# Minibinder design against granulosis virus ORF36

Target, ORF36 from Agrotis segetum granulosis virus (possibly a single domain): MDRLQKQKDTFITLALQLNYKDLTKLKPLVTTMHYKIDMYMQMPDEVILDSLYLLLCDGISLIKRKLVYKELEEKLSKIVDEE

Starting binder, 76 residues: QSEVEIEVEMIDIMQILIALIEKGKDKELQPILMARYKKLSKEFEELEAEMEEPGMSEEEGREEAVDFILSNLGLN

Co-folded model of the target and the binder:
């Protein structure tokens, strides 16, 4: 399986779990990813592909942090409400 | 950068608070961390308020953002 496609699919799958506010924050990152895709299509260079892969990894980490934040906030809220 | 730093600290504090409460430990520390968390939460909300797009429902805005992401990442 193509490693880049796998990371793109993972990024999209995780992004679809975000609410509107957090999804909107991804727009600048996705714009940069799109620019790298266009750059690679004009000049297929492995350096560009590696850069895109790393950017996808960074995006996945950012999304996971947002999901963890939401999970912790919900858990803490429930604990406080039981007081 | 400050928004990211606040978010990371809030995650840290929430993880510690949940662990202390669940284990029944350091009950004197719990309100101190809770006060810190609440202060950071207010600052975080203030920073995020600058990013809102009024006049669009959450469902409409979410669909637009999803469409943006899918269209810009399409290599297929």
């Amino acid at each position: 399986m193509d490693r880049l496609q796998k990371q793109k699919d993972t990024f999209i799958t995780l992004a679809l779990q975000l609410n509107y506010k957090d999804l909107t924050k991804l727009k600048p990152l996705v714009t940069t990813m799109h620019y790298k895709i266009d750059m690679y299509m004009q000049m297929p260079d492995e350096v560009i592909l590696d850069s895109l892969y790393l950017l996808l990894c960074d995006g996945i980490s950012l999304i996971k942090r947002k999901l963890v934040y939401k999970e912790l906030e919900e858990k803490l809220s429930k604990i406080v409400d039981e007081e | 950068q400050s928004e990211v730093e606040i978010e990371v600290e809030m995650i840290d504090i929430m993880q510690i608070l949940i662990a202390l409460i669940e284990k029944g430990k350091d009950k004197e520390l719990q309100p101190i961390l809770m006060a810190r968390y609440k202060k950071l939460s207010k600052e975080f909300e203030e920073l995020e308020a600058e990013m809102e797009e009024p006049g669009m429902s959450e469902e409409e805005g979410r669909e637009e953002a999803v469409d943006f992401i899918l269209s810009n990442l399409g290599l297929n």

The site is mostly helical. Binder helix 1 follows the target from Arg65 to Ile79, helix 2 and the next loop reach target Lys21 and Lys25, and helix 3 covers a largely nonpolar surface including target Ile12, Leu16 and Val30. All structures and binding effects here are model predictions, untested by any assay.

Every replacement is in the binder, and each trial is compared with the current lead, initially the starting design.

## The basic patches and their surroundings

Trial 1 is p.Val8Ile/p.Met51Tyr. Val8 grazes target Arg65, and Met51 rests on target Lys25. For this variant, the interface is predicted to bind about the same, so the starting design stays. Both new residues repeat the old contacts, while binder Glu7 loses its packing against target Lys66.

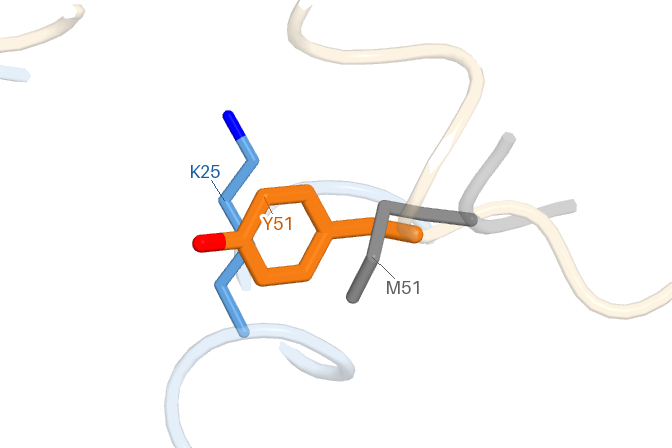
The p.Met51Tyr replacement beside target Lys25, with the old side chain gray, the new one orange and target residues blue. The close-ups each come from a single predicted structure, whose polar contacts are dashed; a bond that most other predictions lack is treated as absent in the text.

Trial 2, p.Val4Asp/p.Glu48Asp/p.Met51Tyr, revisits Met51. Val4 brushes target Arg65, and Glu48 pairs with target Lys25 near the like-charged Asp22. The combination strengthens predicted binding and becomes the current lead. Asp4 forms a salt bridge with Arg65, Asp48 keeps its bridge while avoiding Asp22 and touching target Lys21, and Tyr51 adds target Thr24. Better charge matching may contribute, though no replacement is isolated.

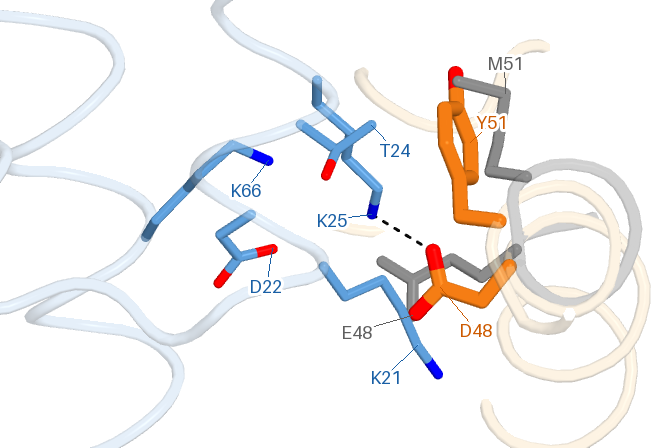
The p.Glu48Asp/p.Met51Tyr replacements among target Lys21, Asp22, Thr24 and Lys25.

Trial 3, p.Asp4Phe/p.Phe68Leu, changes that Arg65 partner and a ring lying on target Lys27 and Val30. According to the model, the pair greatly decreases binding. Phe4 touches Arg65 but cannot pair with its charge, and the smaller Leu68 misses Val30. Either loss could matter.

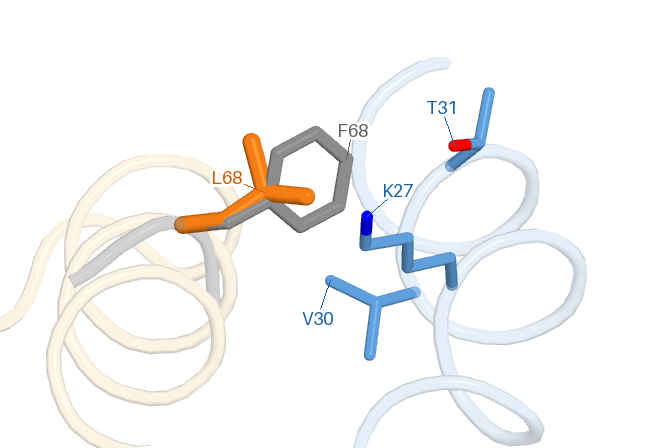
The p.Phe68Leu replacement near target Lys27, Val30 and Thr31.

Trial 4, p.Glu52Ala, replaces a loop residue that forms a salt bridge with target Lys21. The variant is predicted to bind better and is carried forward. Ala52 sits against target Tyr20 and Lys21, and binder Glu53 gains a backbone hydrogen bond to Tyr20. A small side chain may let the loop settle closer, outweighing the lost bridge.

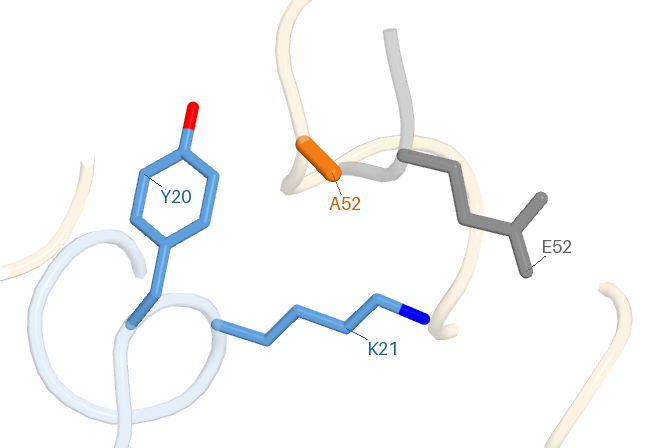
The p.Glu52Ala replacement beside target Tyr20 and Lys21.

## The nonpolar faces of helices 1 and 3

Trial 5 is p.Ile69Leu/p.Leu73Trp. Both original residues touch target Val30; Leu73 also meets target Phe11, Ile12 and Met33, with a backbone hydrogen bond to Lys8. The pair weakens computed binding. Leu69 shifts to target Phe11, Ala15 and Leu16, and Trp73 reaches target Ile37 and Leu56. Both leave Val30 and the Lys8 bond disappears, suggesting that the wider reach disturbs the helix's seating.

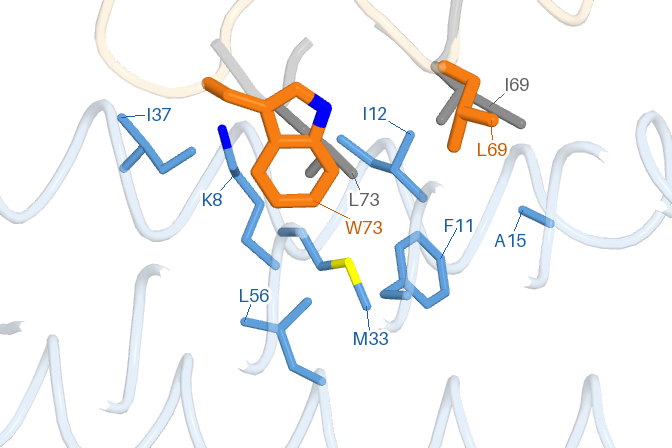
The p.Ile69Leu/p.Leu73Trp replacements among target Lys8, Phe11, Ile12, Ala15, Met33, Ile37 and Leu56.

Trial 6 is p.Glu3Gln/p.Met14Ile. Glu3 pairs with target Lys25, while Met14 spans target Tyr69, Leu72, Glu73 and Leu76. In the model, binding decreases. Gln3 offers Lys25 a neutral hydrogen bond, Ile14 misses Glu73, and binder Phe44 leaves Tyr69. Branched isoleucine may follow this surface less well than flexible methionine.

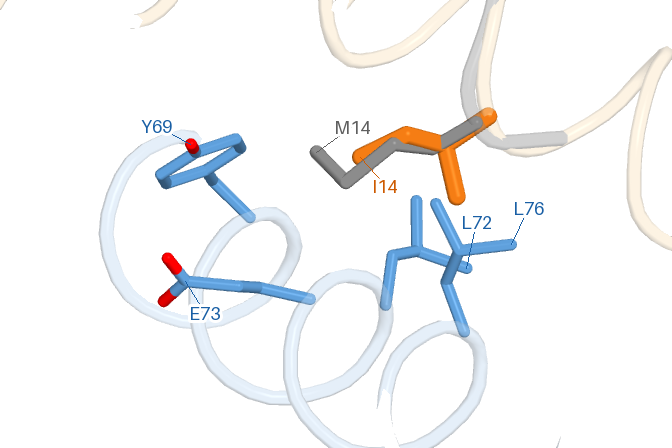
The p.Met14Ile replacement with target Tyr69, Leu72, Glu73 and Leu76.

Trial 7 is p.Asp4Glu/p.Glu58Pro/p.Asn72Ser. Asp4 pairs with target Arg65, Glu58 hydrogen-bonds to the backbone of target Tyr20, and Asn72 touches target Val30 and His34. This variant is expected to bind worse. Glu4 preserves the salt bridge, but Pro58 loses the hydrogen bond and Ser72 falls short of Val30, making these the likelier causes.

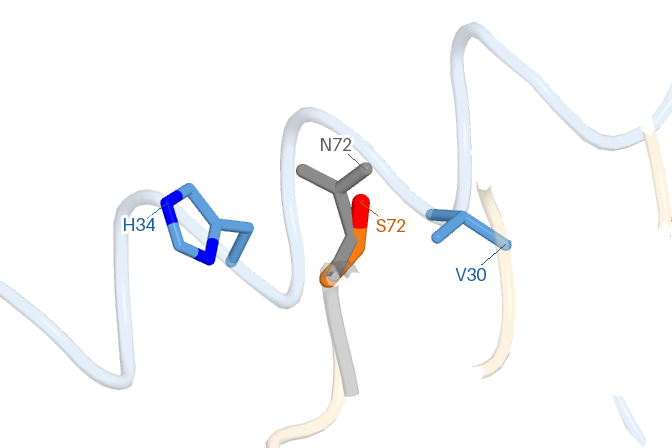
The p.Asn72Ser replacement near target Val30 and His34.

Trial 8, p.Met10Leu/p.Asn72Asp, alters a contact with target Tyr69 and the same asparagine, whose backbone bonds to target His34. Together they weaken predicted binding. Leu10 retains Tyr69, but Asp72 loses that bond and target Val30. With either serine or aspartate here, binder Leu73 also leaves Val30, so asparagine may help position the helix end.

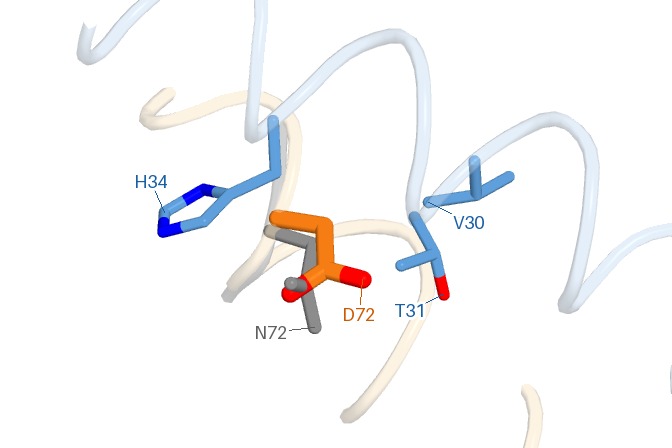
The p.Asn72Asp replacement near target Val30, Thr31 and His34.

## Around target Thr24, Arg65 and Ile79

Trial 9 is p.Tyr51Phe/p.Phe68Tyr. Tyr51 now covers target Lys21, Thr24 and Lys25, with a backbone hydrogen bond to Thr24; Phe68 lies on target Lys27 and Val30. According to the model, the exchange decreases binding. Tyr68 adds a hydrogen bond to target Thr31, but Phe51 loses Lys21 and the Thr24 bond. The added bond apparently does not compensate.

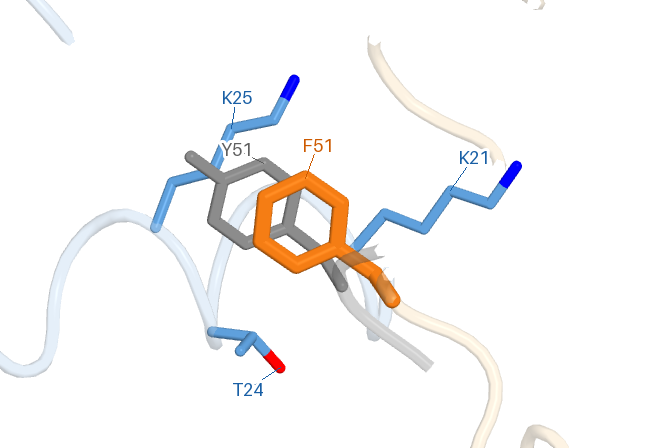
The p.Tyr51Phe replacement with target Lys21, Thr24 and Lys25.

Trial 10 is p.Glu7Asp/p.Ala52Ile/p.Phe68Leu. Glu7 bridges target Arg65 and Lys66 and touches Tyr69, Ala52 meets target Tyr20 and Lys21, and Phe68 sits as before. The interface is predicted to bind far worse. Ile52 keeps alanine's partners and Asp7 keeps the bridges, but Asp7 loses Tyr69 and Leu68 again misses target Val30. Either shortening could be responsible.

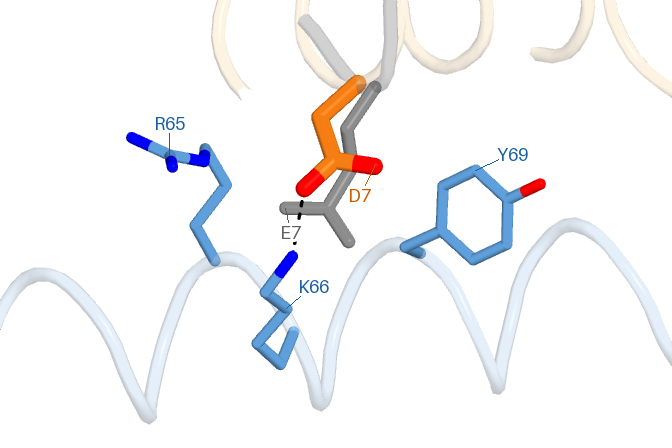
The p.Glu7Asp replacement beside target Arg65, Lys66 and Tyr69.

Trial 11, p.Ile21Met/p.Met56Val, changes residues touching target Ile79 and Tyr20, respectively. The pair strengthens modelled binding and gives the new current lead. Met21 additionally reaches target Leu76, Val56 retains Tyr20, and binder Glu64 gains a salt bridge to target Lys27. Methionine's longer nonpolar reach may help, though its share is unknown.

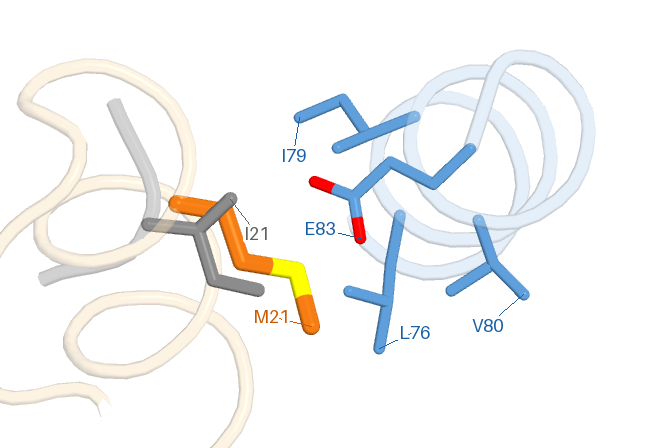
The p.Ile21Met replacement near target Leu76, Ile79, Val80 and Glu83.

Trial 12 is p.Glu7Asp alone, at the glutamate contacting target Arg65, Lys66 and Tyr69. The model shows a large decrease in binding. Asp7 holds only Lys66, and binder Phe44 also leaves Tyr69. Both aspartate variants preserve the charge yet miss Tyr69, suggesting that glutamate's extra methylene supplies necessary reach.

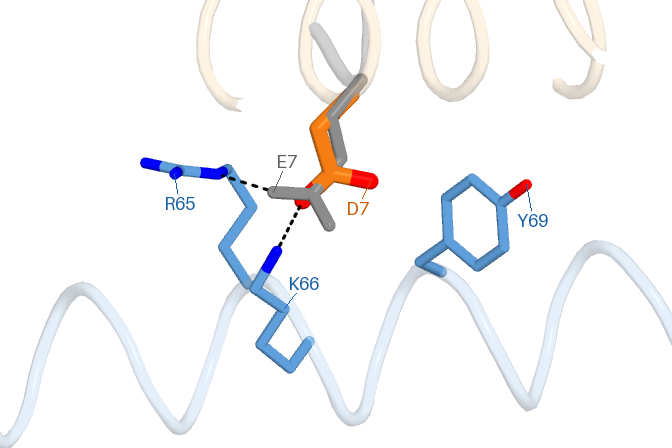
The p.Glu7Asp replacement with target Arg65, Lys66 and Tyr69.

Trial 13 is p.Met21Glu/p.Glu22Lys. Met21 rests on target Leu76 and Ile79; Glu22 touches Ile79 and pairs with target Lys75. The variant is predicted to bind about the same and is not kept. Glu21 retains only Ile79, and Lys22 finds no lasting partner. The contacts do not explain why these losses cost so little.

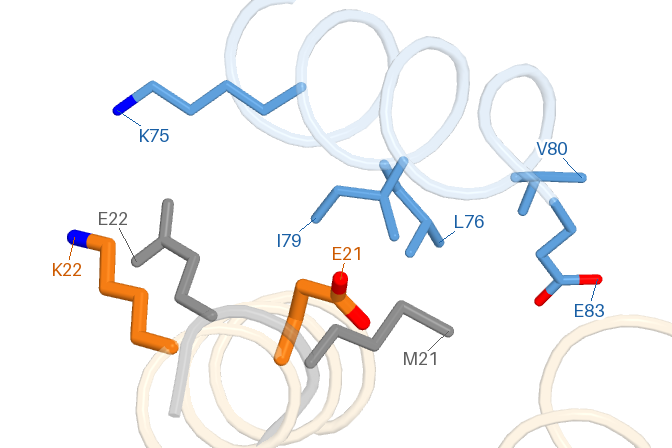
The p.Met21Glu/p.Glu22Lys replacements near target Lys75, Leu76 and Ile79.

## Around target Tyr20 and Tyr69

Trial 14 is p.Ile11Leu/p.Arg62Lys. Ile11 contacts target Arg65, Tyr69 and Leu72. Arg62 hydrogen-bonds to the target backbone at Leu16 and Leu18 and lies against Tyr20 and Leu23. The pair sharply weakens predicted binding. Leu11 loses Arg65, while Lys62 keeps the bonds but loses Tyr20. Isoleucine's branching, arginine's flat guanidinium group, or both may matter for fit.

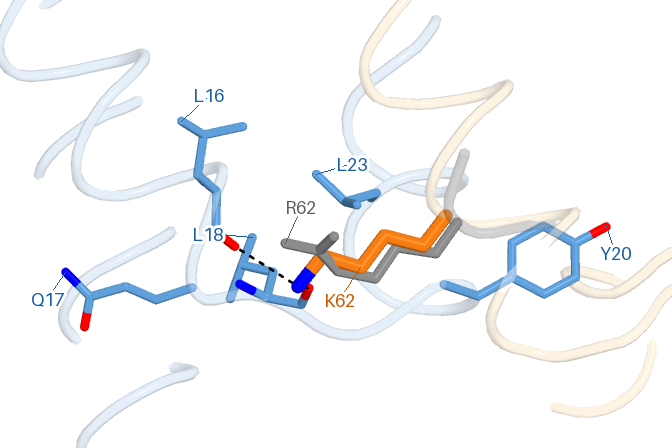
The p.Arg62Lys replacement among target Leu16, Leu18, Tyr20 and Leu23.

Trial 15 is p.Met10Phe/p.Glu53Gln. Met10 touches target Tyr69, and Glu53 makes a backbone hydrogen bond to target Tyr20. According to the model, binding decreases greatly. Phe10 still meets Tyr69, Gln53 bonds to Tyr20 through its side chain instead, and binder Tyr51 leaves target Lys21. Ring bulk or a shifted loop might be responsible, but the contacts give no clear answer.

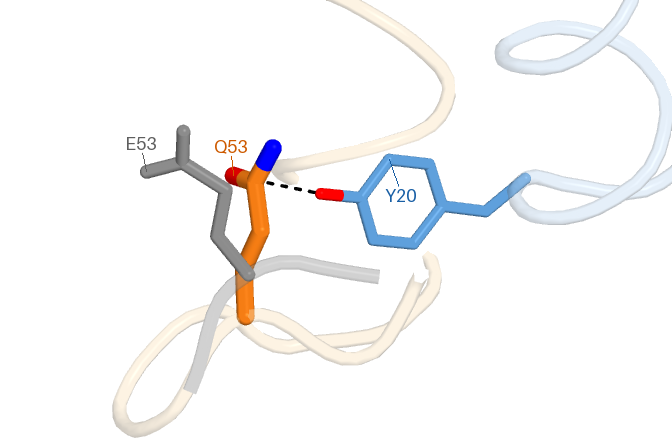
The p.Glu53Gln replacement beside target Tyr20.

Trial 16, p.Glu3Ile/p.Glu53Asp, changes a salt-bridge partner of target Lys25 and the same loop residue at target Tyr20. This variant is predicted to bind better and becomes the current lead. Ile3 only skims Lys25, while Asp53 preserves the backbone bond. The bridge appears dispensable here, but no new contact explains the gain.

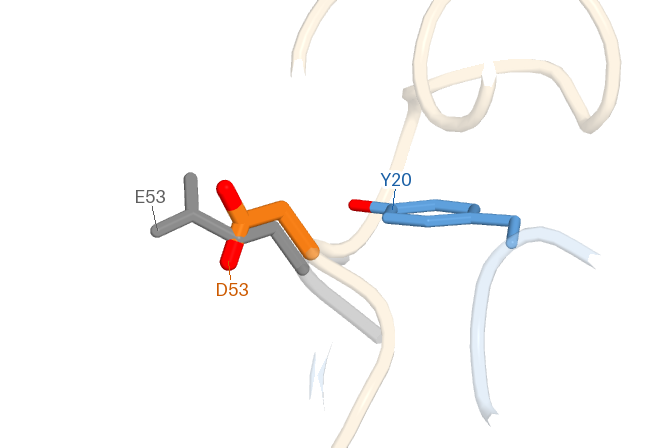
The p.Glu53Asp replacement beside target Tyr20.

## The whole interface

The best design carries p.Glu3Ile/p.Val4Asp/p.Ile21Met/p.Glu48Asp/p.Met51Tyr/p.Glu52Ala/p.Glu53Asp/p.Met56Val. It is predicted to bind far better than the starting binder, with a confidently modelled interface.

Final binder: QSIDEIEVEMIDIMQILIALMEKGKDKELQPILMARYKKLSKEFEELDAEYADPGVSEEEGREEAVDFILSNLGLN

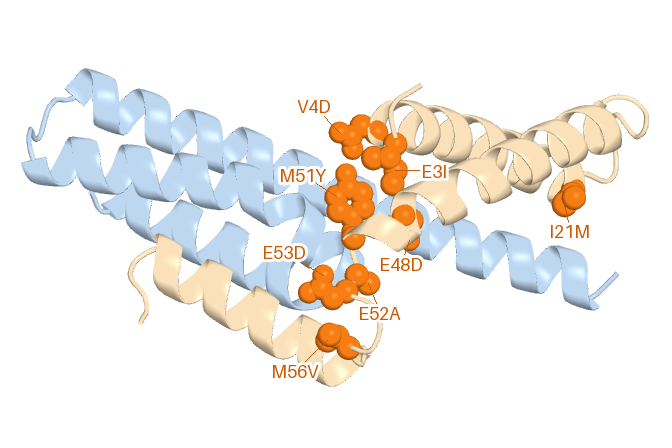
The final complex, with the target pale blue, the binder pale orange and side chains that differ from the start as orange spheres.

On binder helix 1, the predictions favor acids facing target Arg65 and Lys66: Asp4 and especially the longer Glu7. Binder Met10, Ile11, Met14, Ile18 and the more tolerant Met21 supply nonpolar cover from target Tyr69 to Ile79.

Around target Tyr20 to Lys25, they favor binder Asp48, Tyr51, a small Ala52 and an acid at position 53. On helix 3, they favor keeping Glu58 and Arg62 against the target backbone, and Phe68, Ile69, Asn72 and Leu73 around target Val30.

The clearest change to avoid is shortening binder Glu7. Combined replacements also argue, less directly, against large rings at binder positions 4, 10 and 73, leucine at 68, and assuming that similar side chains are interchangeable at 11 and 62.